Minibinder substitutions against a Nocardioides DUF2384 domain

The site on this DUF2384 domain-containing protein from Nocardioides posed a problem of covering greasy surface. Tryptophans, prolines and a leucine lay across helices and loops, mixed with hydroxyl and backbone groups that needed partners if buried. The binder was a 73-residue minibinder that met this surface with two helices. All structures and outcomes here were computed, and none came from an experiment.

Target sequence: MAEQVGPDFYDERAMGEALGSDGEPLAPVEVRALREARKVLALPTADGYWVFPTWQVVDGAVLPGVAEVMAAFEGAPVWSVGLWMTTPDEQWHGRTPAEVLRSGDAETVVEAAADTAARWA

Starting binder: NEVEKLERKMEKMAEKNFKWIRENSGGGGSSSSSRKKKSPAFIAKKQRKLLKIFEKYMKKYKKLKKKEKKKKQ

Co-folded model of the target and the binder:
């Protein structure tokens, strides 16, 4: 399936269901803890609730590299991070950072995030 | 507050862009699809253009955050 890693979002409940194991979804309090600790990418909507890009969850777990990207972008508006993660980049031959994370190459994405954050600083 | 206004502006721009991509990419099997879908290259160009705009706003955002920090001393 060559579908774009794109702009589909879980709400908080669906995120808990996506992160569950053995049919046991994460409780809402656990999802909120991950958001507050910046272990996942969470985006506030204009309607006052949070959405979570679906690309960051694979097989019930947050993709390796997401927390490190979030740490690299400390202080940046999270929608800027969200946009960066889904913007094709020539360094990866037109793949997005999210696509590269899903391919298993977290190191190159985390390095690019740090470089980008430095340019934004 | 100027920082909050800028954050809200960037949020609205990004949110609108993500909705547009969803409607125009065909990636989700949208049932409203009598509308002509945009090519991946067109979508990629739009995304890169918006990111460049955000990079300019990030410079302004940083300056406003510095002003806010000084004001709190």
């Amino acid at each position: 399936m060559a579908e774009q890693v794109g702009p589909d979002f879980y709400d908080e409940r669906a995120m808990g269901e996506a992160l569950g194991s053995d049919g046991e979804p994460l409780a809402p309090v656990e999802v909120r803890a991950l958001r507050e600790a910046r272990k996942v990418l969470a985006l506030p909507t204009a309607d006052g609730y949070w959405v979570f890009p679906t690309w960051q969850v694979v097989d019930g777990a947050v993709l390796p590299g997401v927390a490190e990207v979030m740490a690299a972008f400390e202080g940046a508006p999270v929608w800027s991070v969200g946009l960066w993660m889904t913007t094709p980049d020539e360094q990866w031959h037109g793949r997005t950072p999210a696509e590269v994370l899903r391919s298993g190459d977290a190191e190159t994405v985390v390095e690019a995030a740090a470089d980008t954050a430095a340019r934004w600083a | 507050n100027e920082v909050e206004k800028l954050e809200r502006k960037m949020e609205k721009m990004a949110e609108k862009n993500f909705k547009w991509i969803r409607e125009n990419s065909g990636g989700g099997g949208s049932s409203s699809s009598s509308r002509k879908k945009k090519s991946p290259a067109f979508i990629a160009k739009k995304q890169r253009k918006l990111l460049k705009i955000f990079e300019k706003y990030m410079k302004k955002y940083k300056k406003l955050k510095k002003k806010e920090k000084k004001k709190k001393q």

At the start, binder helix 1 lay over the target's W79, with its F18 also reaching L83 and its R22 forming a salt bridge to the target's D8. Helix 2 ran from the target's P88 past L83 to P77 and W120. Each step was compared with the baseline, the best design up to that point.

With E11->R + R22->K + F54->Y, predicted affinity decreased sharply. Binder E11 had rested against the target's W79, R22 had paired with D8, and F54 had covered S80 and L83. The variant could not be placed reliably, so the charge reversal, the shorter cation and the added hydroxyl could not be judged separately.

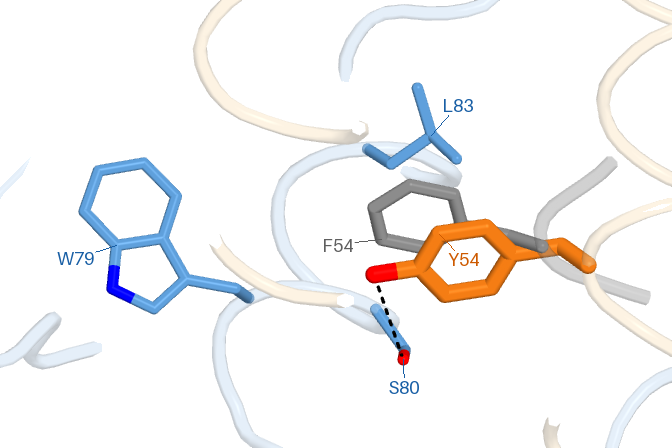
F54->Y beside target W79, S80 and L83, with the old side chain gray, the new one orange and target residues blue. Throughout, dashed lines are the polar contacts of just the one model drawn; a bond that most other predictions lack is treated as absent in the text.

E11->L alone lowered computed binding. Leucine might have seemed a natural neighbor for the target's W79, but the model settled on no dependable arrangement. Its branched shape may have fitted poorly where glutamate had been.

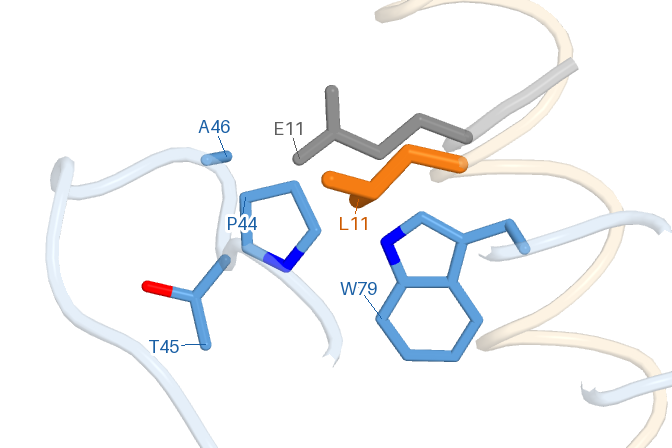
E11->L with target P44, T45, A46 and W79.

After E55->L, computed binding fell steeply, and the binder's placement was again uncertain. The glutamate had lain against the target's W120. A carboxylate can accept a hydrogen bond from an indole while remaining partly in water, which leucine cannot do, though that explanation was only an inference.

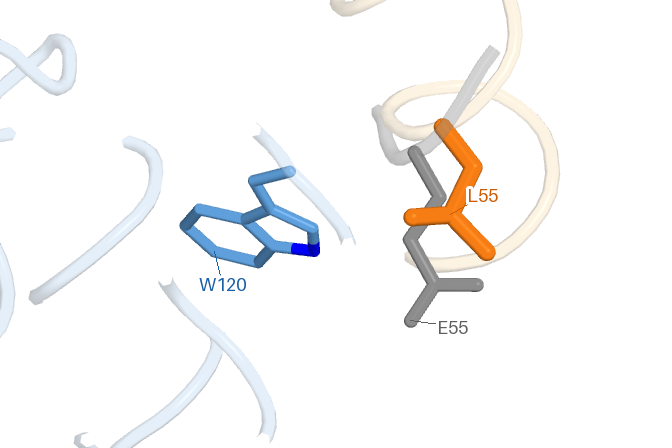
E55->L next to target W120.

M58->T brought a large increase in predicted affinity and became the baseline. Threonine kept methionine's contacts with the target's P77 and W120 and added a hydrogen bond to S80. Binder L51 and K59 now reached W120, and F54 reached W79, while helix 1 lost its contacts with P7, D8 and L83. The shorter side chain probably let helix 2 sit closer while satisfying a target hydroxyl.

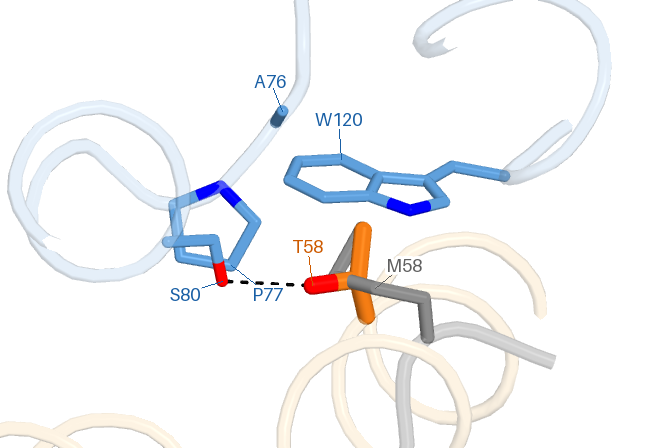
M58->T among target A76, P77, S80 and W120.

Q47->F increased predicted affinity and was also kept. In the baseline, the glutamine had touched only the target's T87, whereas the phenyl ring spread over L83, T86, T87 and P88. Their methyl groups and proline ring plausibly suited a broad nonpolar face. Elsewhere, binder F18 traded the target's F9 for L83, and E55 gained a hydrogen bond to W120.

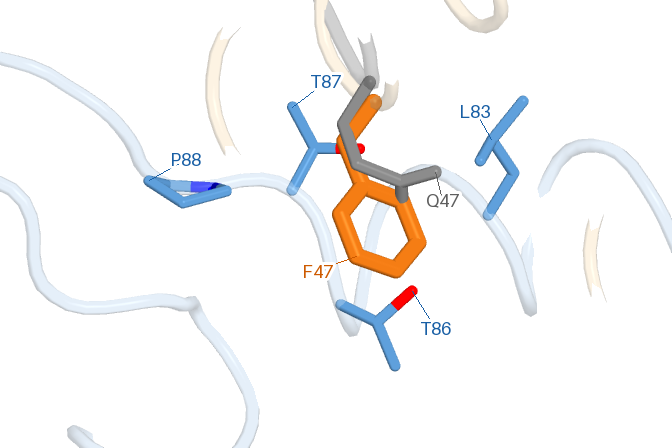
Q47->F with target L83, T86, T87 and P88.

Computed binding went far down with A14->P + F47->L + E55->D. Binder L47 held the target's T87 and P88 but no longer reached L83 or T86. D55 preserved the hydrogen bond to W120, and P14 still touched W79, although proline tends to distort a helix. Helix strain and reduced coverage were both possible causes.

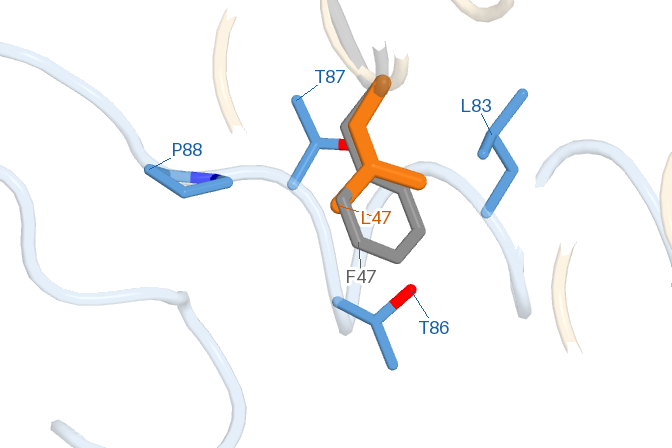
F47->L with target L83, T86, T87 and P88.

The reversion T58->M greatly decreased predicted affinity. It removed the hydroxyl that bonded to the target's S80, restored a long side chain by P77 and W120, and left no trustworthy model of the complex. Threonine's advantage therefore held with F47 present too.

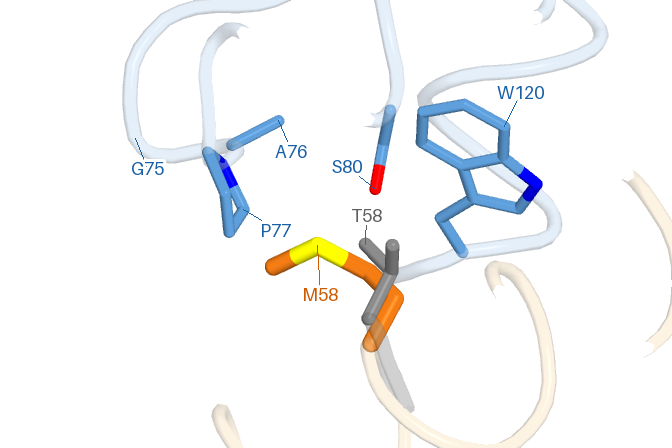
T58->M among target G75, A76, P77, S80 and W120.

For E15->A, computed binding went down. In the baseline, the glutamate had lain along the target's T45, A46 and W79 and hydrogen-bonded to the A46 backbone. Alanine kept no lasting contact, suggesting that both reach and a polar tip mattered here.

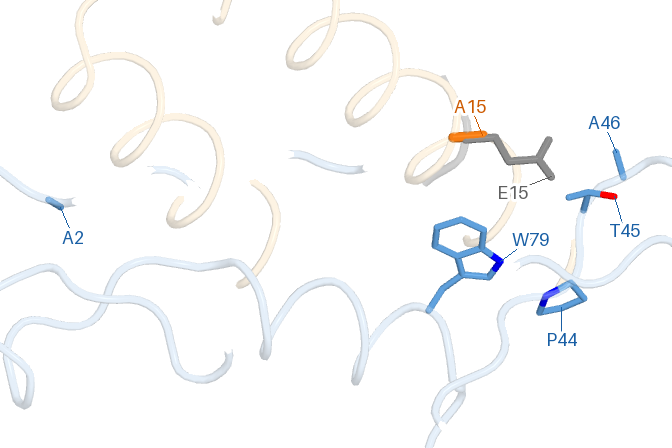
E15->A near target A2, P44, T45, A46 and W79.

F54->S produced a large decrease in predicted affinity. Serine formed a hydrogen bond to the target's S80 but gave up the ring's contact with W79 and L83. The new bond apparently could not pay for uncovering that nonpolar surface.

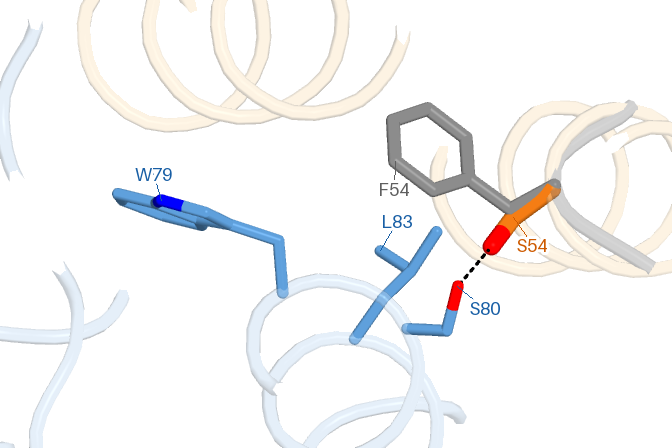
F54->S with target W79, S80 and L83.

With E11->A + R22->S + R48->P, computed binding dropped heavily. Binder A11 stayed against the target's W79 and exchanged P44 for A46. S22 could not make the salt bridge to D8, which had reappeared in the baseline. P48 put a proline into helix 2 and lost arginine's hydrogen bond to the target's P88 backbone, and binder A44 also left P88. No single substitution could be blamed.

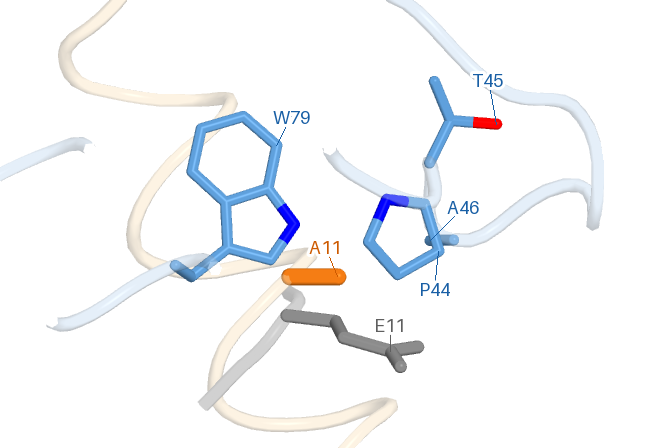
E11->A with target P44, T45, A46 and W79.

Predicted affinity decreased markedly with F54->V. Valine touched the target's S80, L83 and W120 but not W79, and the binder moved, rearranging the contacts of helix 1. Together with the serine result, this suggested that the position needed the size of phenylalanine as well as its greasiness.

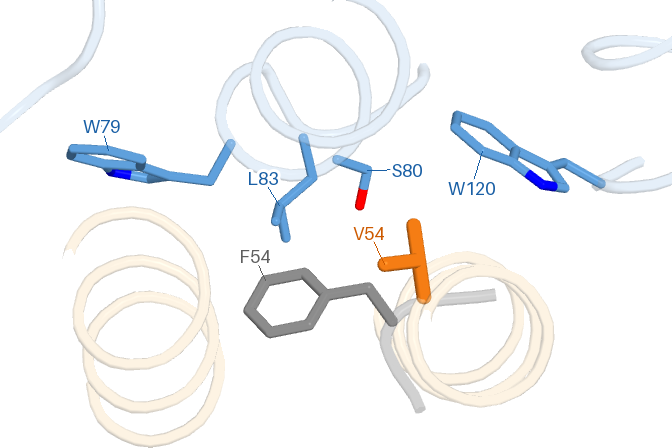
F54->V among target W79, S80, L83 and W120.

L50->E sent computed binding far down. The leucine had rested on the target's L83, and its replacement gave no credible docked structure. Burying a carboxylate against a hydrocarbon side chain would likely have been costly.

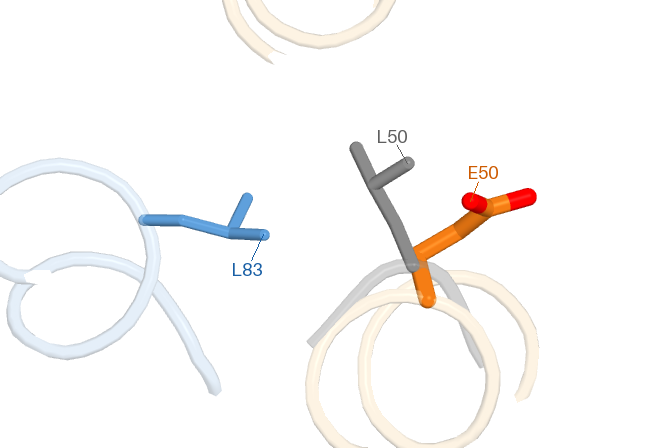
L50->E beside target L83.

Y61->W caused a large fall in predicted affinity. Tryptophan kept tyrosine's contact with the target's P77 and extended to G75 and A76, while binder K62 settled against W120 and A121. These added contacts did not explain the loss.

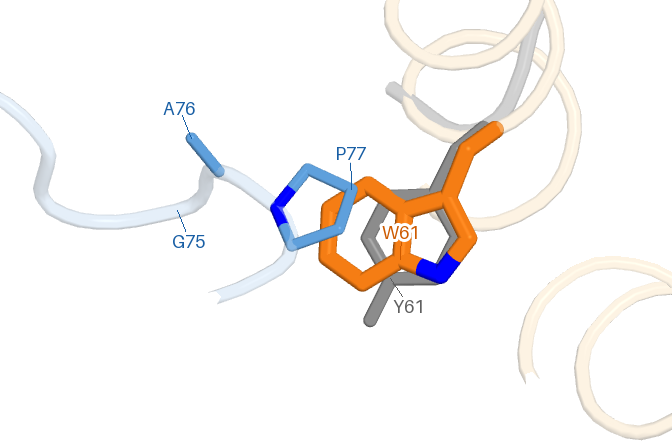
Y61->W with target G75, A76 and P77.

A14->G + F18->V + F47->Y left computed binding essentially unchanged, and the baseline stayed. Binder G14 only grazed the target's W79, V18 touched F9 and W79 but not L83, and Y47 covered the same residues as phenylalanine. The combination was tolerated, although opposing effects might have cancelled.

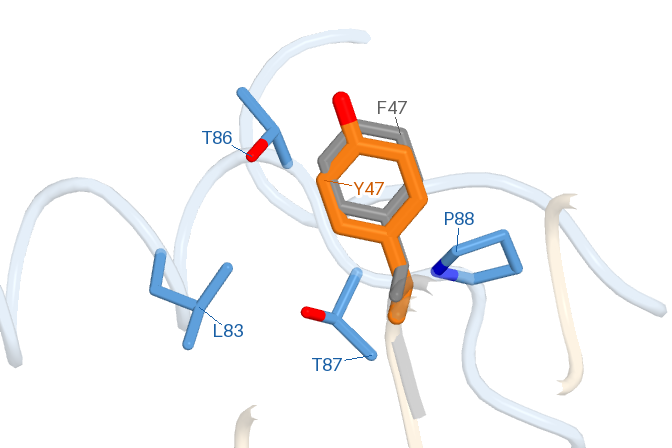
F47->Y with target L83, T86, T87 and P88.

Under R8->N + R22->K + F54->V, predicted affinity decreased greatly. Binder position 8 had no persistent contact either way, and K22 kept the salt bridge to the target's D8. V54 again lost W79, the binder slid, and E15 lost its backbone hydrogen bond. Valine alone had already caused a large loss, making it the likeliest cause.

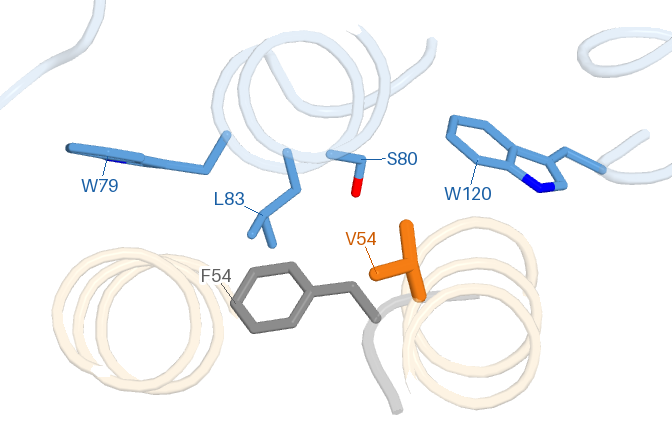
F54->V with target W79, S80, L83 and W120.

Computed binding went up with E7->L + E11->A + K62->F, and all three were kept. Binder L7 reached the target's P77, where glutamate had made no stable contact. A11 sat against A46 and W79, and binder K12 now met A46 too. F62 lay on the target's G75, A76, W120 and A121, which lysine had only brushed. Added nonpolar coverage plausibly helped, but the gain could be credited only to the set.

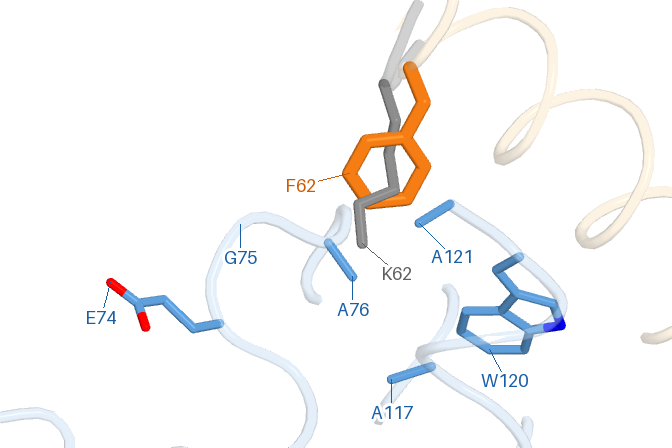
K62->F among target E74, G75, A76, A117, W120 and A121.

That design was the best overall. It carried E7->L + E11->A + Q47->F + M58->T + K62->F, with a confidently modelled interface and a predicted affinity far above the start.

Final binder: NEVEKLLRKMAKMAEKNFKWIRENSGGGGSSSSSRKKKSPAFIAKKFRKLLKIFEKYTKKYFKLKKKEKKKKQ

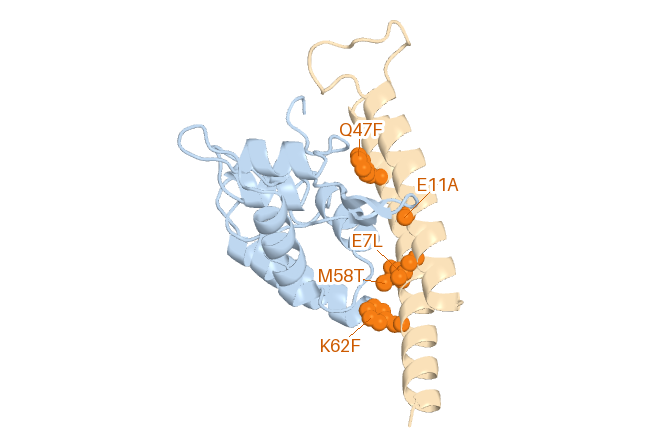
The final complex, with the target pale blue, the binder pale orange and side chains that differ from the start as orange spheres.

The predictions favored a nonpolar core on binder helix 2: an aromatic ring at 47 over the target's L83 and T86 to P88, leucine at 50 against L83, and phenylalanine at 54 across W79, S80 and L83. They also favored specific polar partners, with threonine at 58 for the target's S80, glutamate at 55 for W120 and glutamate at 15 for the A46 backbone. Binder L7, A11 and F62 were supported as a group. The changes to avoid were a smaller residue at 54, an acid at 50, methionine at 58, leucine at 11 or 55, alanine at 15 and tryptophan at 61. Prolines within the helices were also suspect, though they were tried only alongside other substitutions.